# Tuning a minibinder against CheD

The target is the chemoreceptor glutamine deamidase CheD from Ohtaekwangia.

Target sequence: MRIKMLNINEMDVSAEPVVYICYGLGSCIGLFLADRTKGLSGGVHIPLPHLSGPSEWKDAISLIDELLQAFQAGGSDLNTLRAKVTGGAQVYGNQVGIGTQNAAVVLKQLCDRKVYIAATDLGGTVSRTARYNSHSGELGFHS

Starting binder: QSLSADSKETREFLISLLEEQIEQLEEVEKEAEKEDDEELKRAARNAIRILRILIDILRRMRQ

Predicted starting complex, target first:
């Protein structure tokens, strides 16, 4: 089974079996999507919530939009997607709250787009590495 | 609620975040080497290279 490491801002969509790994999710979010009807899986590693103003840097809103567009290009309807979401820890700088903001933006985007959220492991103070197995649909964690 | 896209604070936060990711990936590379997992070792090395390029880009924008 192919292993695909997703760096910050990277995403993938695959019709073939794959294990997606997001290493060291502190404030970042690992978002994984599956469409069992179309046989597609995907994921993205999201570092930032919402950016205001012109930027060459991507945020959660643009990354989720790109990922959903890639599923739609593969034939998915958004209502057949299942999401699993992890990360968003508050590792340092409680006053900054980037992990909490990331989690909030990602959850709101999924809800607004009517994407079913099957599982979450969000928040806390411990970073985690996520492994998503596209064949089983299982999301595992290591800290 | 939202970060300023071109702020120095945002760039500095991104650089520190990428540096933390590199540290995690360096440990992954070491463990992959111990276990003779060549595929994971190469994946970790490639990920690190990409992150260093991103850091360089962010530092040049600050200058």
């Amino acid at each position: 089974m192919r292993i695909k490491m997703l760096n910050i801002n990277e995403m993938d969509v695959s019709a073939e079996p794959v294990v997606y790994i997001c290493y060291g999710l502190g404030s970042c979010i690992g978002l994984f999507l599956a469409d069992r009807t179309k046989g597609l899986s995907g994921g993205v590693h999201i570092p930032l919530p919402h950016l205001s103003g012109p930027s060459e840097w991507k945020d959660a809103i643009s990354l989720i939009d790109e990922l959903l567009q890639a599923f739609q290009a593969g034939g998915s309807d958004l209502n057949t997607l299942r999401a699993k979401v992890t990360g968003g820890a508050q590792v340092y700088g409680n006053q900054v709250g980037i992990g909490t903001q990331n989690a909030a933006v990602v959850l709101k985007q999924l809800c607004d787009r009517k994407v079913y959220i099957a599982a979450t492991d969000l928040g806390g103070t411990v970073s985690r590495t996520a492994r998503y197995n596209s064949h089983s649909g299982e999301l595992g964690f290591h800290s | 609620q939202s970060l300023s896209a071109d702020s120095k604070e945002t760039r500095e936060f991104l650089i520190s975040l990428l540096e933390e990711q590199i540290e995690q990936l360096e440990e992954v590379e070491k463990e992959a080497e111990k276990e003779d997992d060549e595929e994971l070792k190469r994946a970790a090395r490639n990920a690190i290279r990409i992150l260093r390029i991103l850091i360089d880009i962010l530092r040049r924008m600050r200058q």

Every structure and binding effect here is computed, and however believable, none has been measured.

## L to M at position 17

Can flexible methionine replace the binder's L17, which rests against target I8, C28 and P47? The candidate is predicted to bind much more weakly, with no reliable placement on the target. This spot may need a compact, branched side chain.

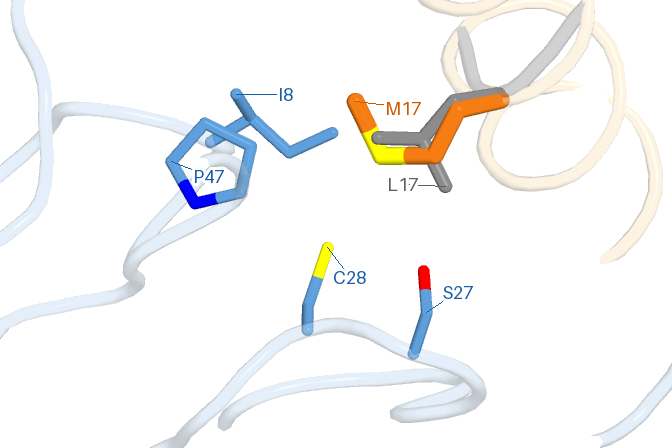
L to M at position 17, overlaid on the earlier pose near target I8, C28 and P47, with the old side chain gray, the new orange and the target blue. The close-ups each come from a single predicted structure, whose polar contacts are dashed; the text follows the consensus of the predictions, so the two can differ.

## Q to H at position 24

What happens when Q24, lying against target G24, becomes histidine? Predicted binding tightens, and this candidate becomes the template, the design that further mutations build on. H24 keeps the contact, and binder L40 now reaches target Y23. A flat ring may sit well on the backbone that glycine leaves exposed.

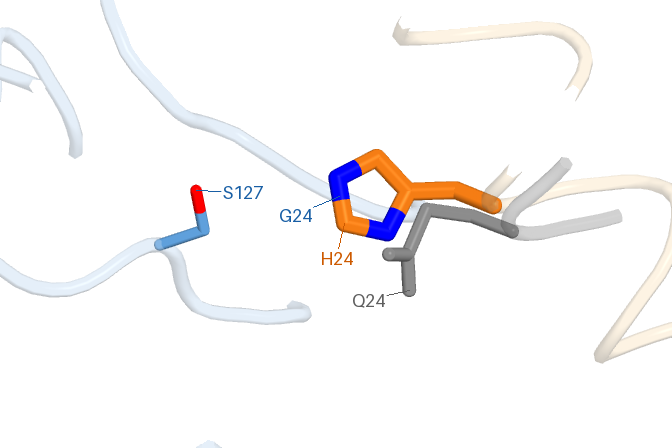
Q to H at position 24, with target G24 and S127.

## L to A at position 3, L to M at 17, M to A at 61

How do these mutations fare together? L3 touches target P49, L51 and I98, L17 meets target C28 and P47, and M61 grazes target W57. Much weaker binding is predicted, without a dependable pose. Methionine at 17 could explain that alone, so we learn little about the alanines.

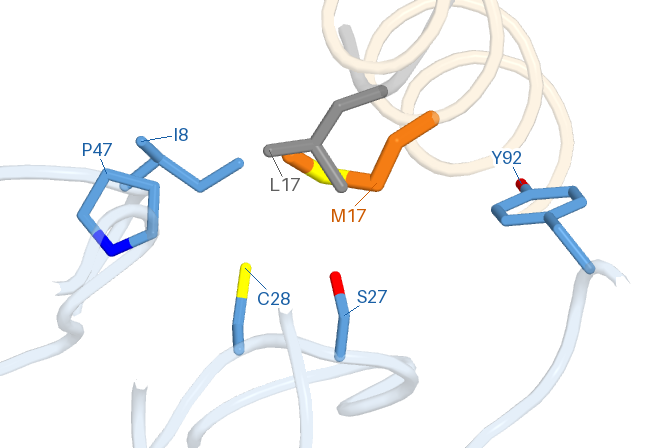
L to M at position 17, with target I8, C28 and P47.

## L to Y at position 3

Does tyrosine suit the short strand where L3 nestles among target P49, L51 and I98? This candidate is predicted to bind far more weakly. Y3 keeps the backbone pairing with target H50 and S52 and hydrogen-bonds to target Q101, but leaves target L51. The ring probably fits this hydrophobic patch less well than leucine.

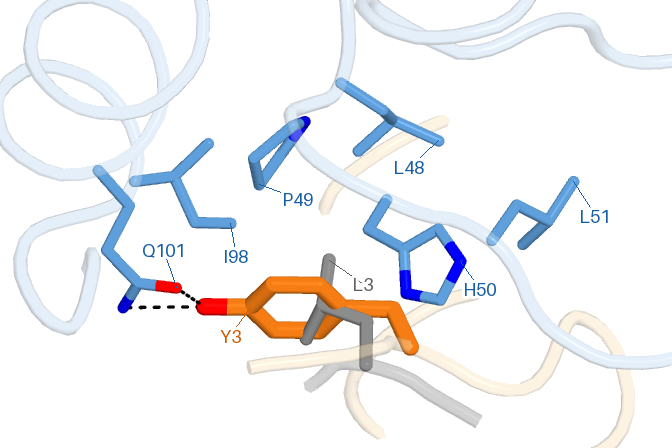
L to Y at position 3, with target P49, L51, I98 and Q101.

## F to Y at position 13, L to M at 40

F13 leans on target L48 and I98, and L40 on target Y23. What do an added hydroxyl and a more flexible chain do? The pair is predicted to bind more tightly, and both join the template. Y13 retains its packing and hydrogen-bonds to target S27 and the backbone of target P47, while M40 stays on Y23. The hydroxyl is a plausible cause, though neither mutation is tested alone.

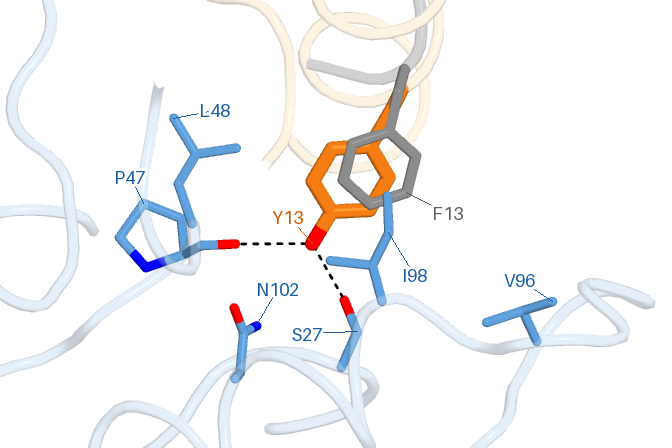
F to Y at position 13, with target S27, P47, L48 and I98.

## A to K at position 47

Is there room for lysine at A47, whose backbone hydrogen-bonds to target N7? The candidate is predicted to bind more weakly. K47 reaches target M5 and N7 and forms a salt bridge with target E10, but binder L25 loses M5 and binder M40 leaves target Y23. The long chain may disturb its neighbors more than an exposed salt bridge repays.

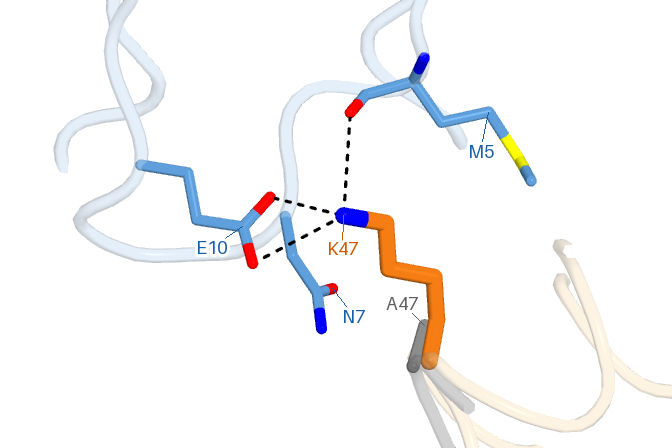
A to K at position 47, with target M5, N7 and E10.

## L to R at position 54

L54 lies against target W57, so how does a charged replacement do? Tighter binding is predicted, and R54 enters the template. It still rests on W57, while some contacts with target I8 and Y23 disappear elsewhere. Arginine often pairs well with aromatic rings, but the contacts alone do not explain the gain.

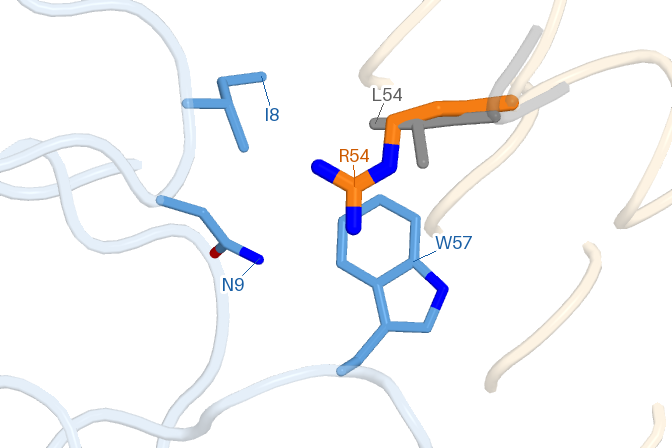
L to R at position 54, with target I8, N9 and W57.

## L to I at position 17, Q to E at 21, A to K at 47

L17 contacts target I8, C28 and P47, Q21 meets target I8 and hydrogen-bonds to the backbone of target Y23, and A47 brushes target M5 and N7. What if all three change? Predicted binding drops sharply. I17 loses C28, E21 trades its Y23 hydrogen bond for one to N7, and K47 again pairs with target E10. Lysine is a suspect, given its earlier result.

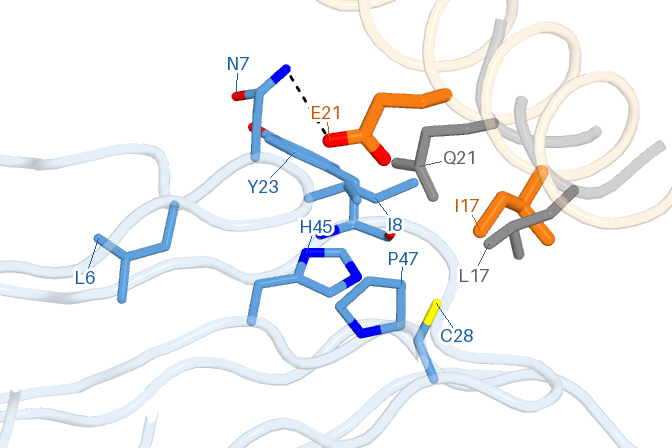
L to I at position 17 and Q to E at 21, with target N7, I8, Y23, C28 and P47.

## A to V at position 5, V to M at 28, R to T at 54

What about altering three separate patches? A5 sits against target L51 and G53 and pairs its backbone with target S52, V28 touches target Y23, and R54 covers target W57. The candidate is predicted to bind much more weakly, and its pose is uncertain. Valine might crowd the backbone pairing, but no single mutation can be blamed.

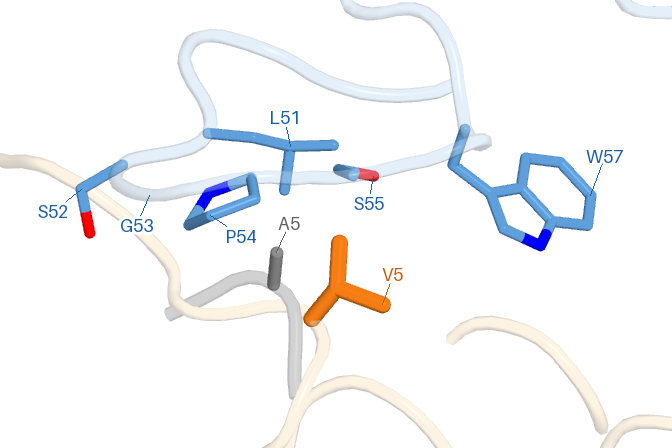
A to V at position 5, with target L51, S52 and G53.

## L to W at position 58

L58 only skims target W57. How does a large ring behave here? The prediction is for far weaker binding. W58 does press against W57, while binder E20 loses its packing on target Y92. The bulk may shift the binder, although the contacts hardly account for so large a loss.

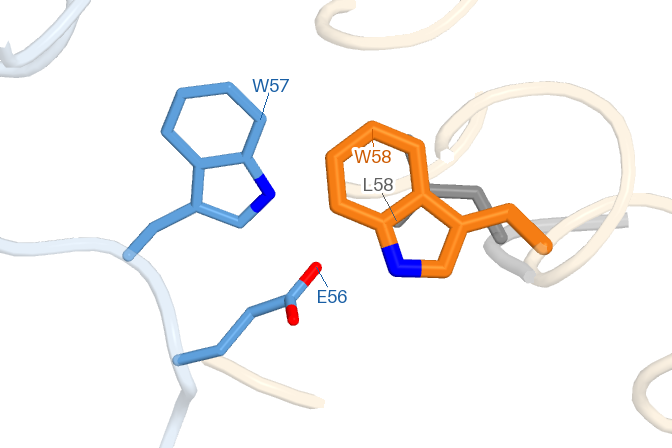
L to W at position 58, with target E56 and W57.

## L to M at position 25

Does it matter whether leucine or methionine fills position 25, beside target M5? Predicted binding is about the same, so the template keeps leucine. M25 touches both M5 and target Y23, while binder E20 loses target Y92. Either hydrophobic chain seems to serve.

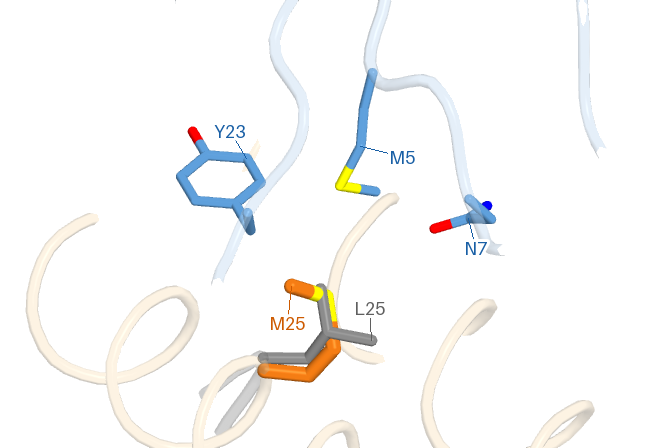
L to M at position 25, with target M5 and Y23.

## L to E at position 14, E to A at 20

L14 packs against target L48 and W57, and E20 hydrogen-bonds to target Y92. What follows from adding a charge at one and removing it at the other? This candidate is predicted to bind much more weakly and finds no convincing pose. Placing glutamate against hydrophobic residues is the likelier problem, though A20 may contribute.

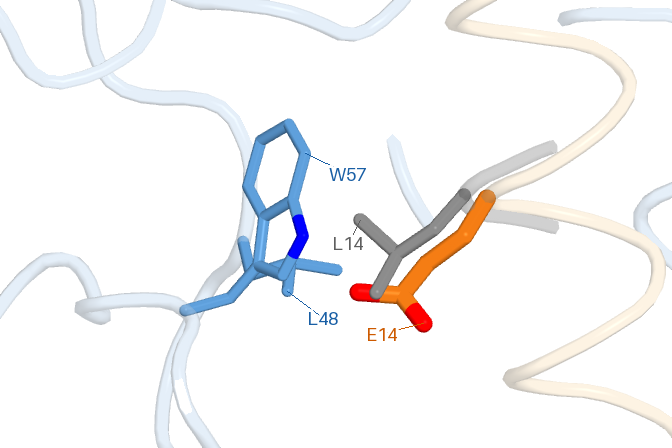
L to E at position 14, with target L48 and W57.

## Y to F at position 13, A to V at 47

Y13 hydrogen-bonds to target S27 and the backbone of target P47, while A47 lightly touches target M5 and N7. How do more hydrophobic replacements fare? Binding is predicted to weaken greatly. F13 keeps its packing but cannot make those hydrogen bonds, and V47 presses on N7. This fits a useful role for the hydroxyl, though crowding by valine could also matter.

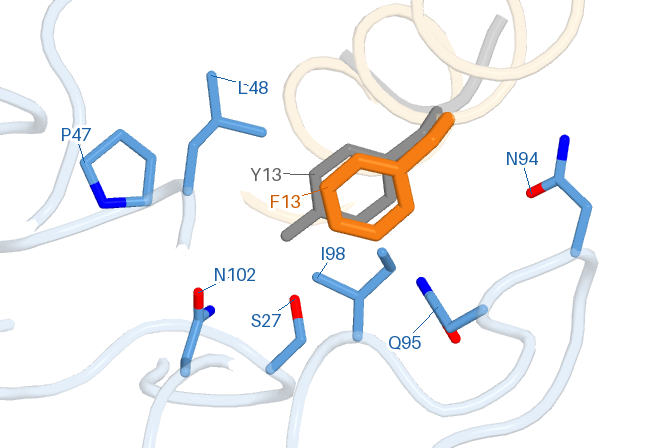
Y to F at position 13, with target S27, P47, L48 and I98.

## L to I at position 17, Q to E at 21, I to R at 57

What if the mutations at L17 (on target I8, C28 and P47) and Q21 (on target I8 and Y23) come with one at I57, which has no lasting target contact? The candidate is predicted to bind more tightly, and all three enter the template. I17 touches P47, E21 lies against I8 and Y23, and R57 forms a salt bridge with target E56.

The same pair fared badly alongside K47, so the difference lies in keeping A47, adding R57, or both. Whether I17 and E21 themselves help remains open.

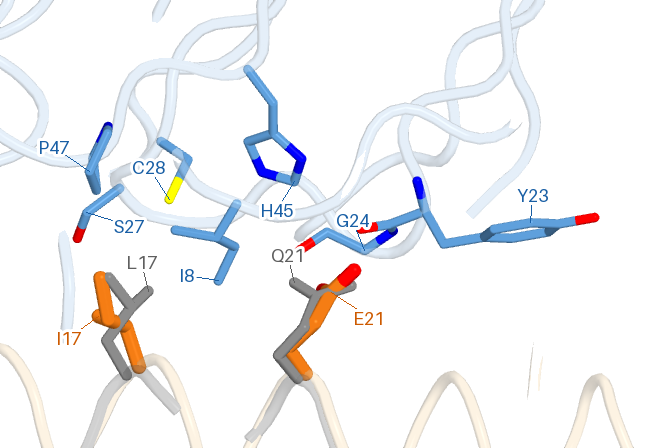
L to I at position 17 and Q to E at 21, with target I8, Y23, C28 and P47.

## A to L at position 43, A to S at 47, R to K at 54

A43 grazes target M5, the backbone of A47 bonds to target N7, and R54 now rests on target W57 with a salt bridge to target E56. Are these residues replaceable? Weaker binding is predicted. L43 reaches M5 and S47 hydrogen-bonds to N7, but K54 lacks the salt bridge, and binder L25 and L51 lose contacts. Either the missing charge pair or crowding near M5 could be responsible.

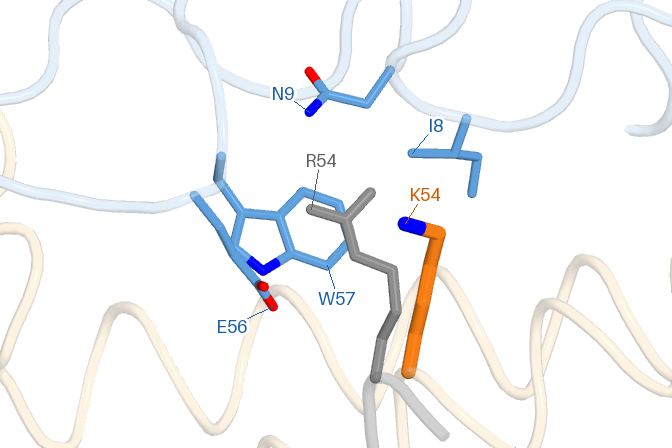
R to K at position 54, with target E56 and W57.

## A to K at position 47, L to F at 51, L to M at 58

A47 and L51 both meet target N7, and L58 is just within reach of target W57. What does changing them together do? The candidate is predicted to bind far more weakly. K47 again pairs with target E10, F51 stays on N7, and M58 loses steady contact. Lysine remains a suspect, but the other mutations may add to the loss.

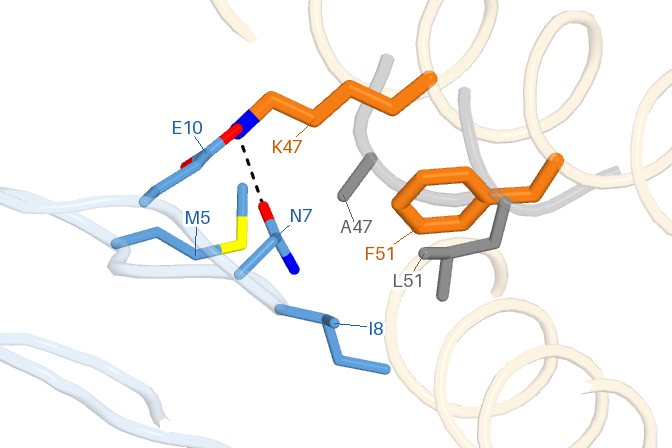
A to K at position 47 and L to F at 51, with target M5, N7 and E10.

## What CheD wants from a binder

The best design is the candidate that introduced I17, E21 and R57, and it also carries Y13, H24, M40 and R54. It has a confidently modelled interface and is predicted to bind much more tightly than the starting binder.

Final sequence: QSLSADSKETREYLISILEEEIEHLEEVEKEAEKEDDEEMKRAARNAIRILRIRIDRLRRMRQ

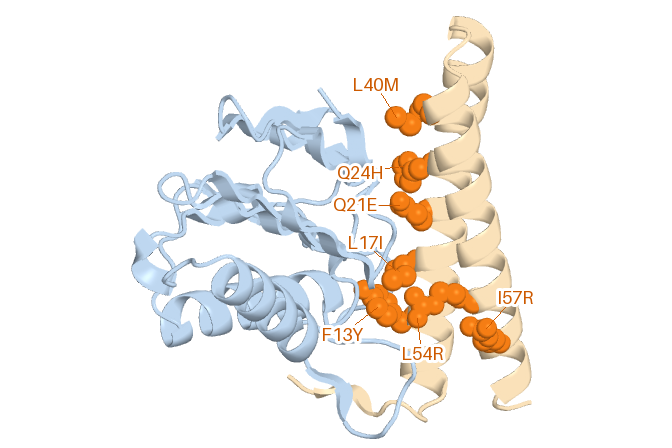
The final complex, with the target pale blue, the binder pale orange and the mutated side chains as orange spheres.

The predictions favor keeping binder L3 and A5, whose backbones pair with the target's strand at H50 to S52. On the first helix, they favor tyrosine at 13 for both packing and hydrogen bonding, leucine at 14 against target L48 and W57, and leucine or isoleucine at 17 against target P47. Histidine suits position 24, and either leucine or methionine suits 25. On the second helix, they favor alanine at 47 beside target N7 and arginine at 54, and probably 57, near target E56 and W57.

They disfavor methionine at 17, tyrosine at 3, tryptophan at 58, lysine at 47 and, less certainly, a charge at 14. Several of these add a contact yet weaken predicted binding, so a new interaction needs weighing against the packing it displaces.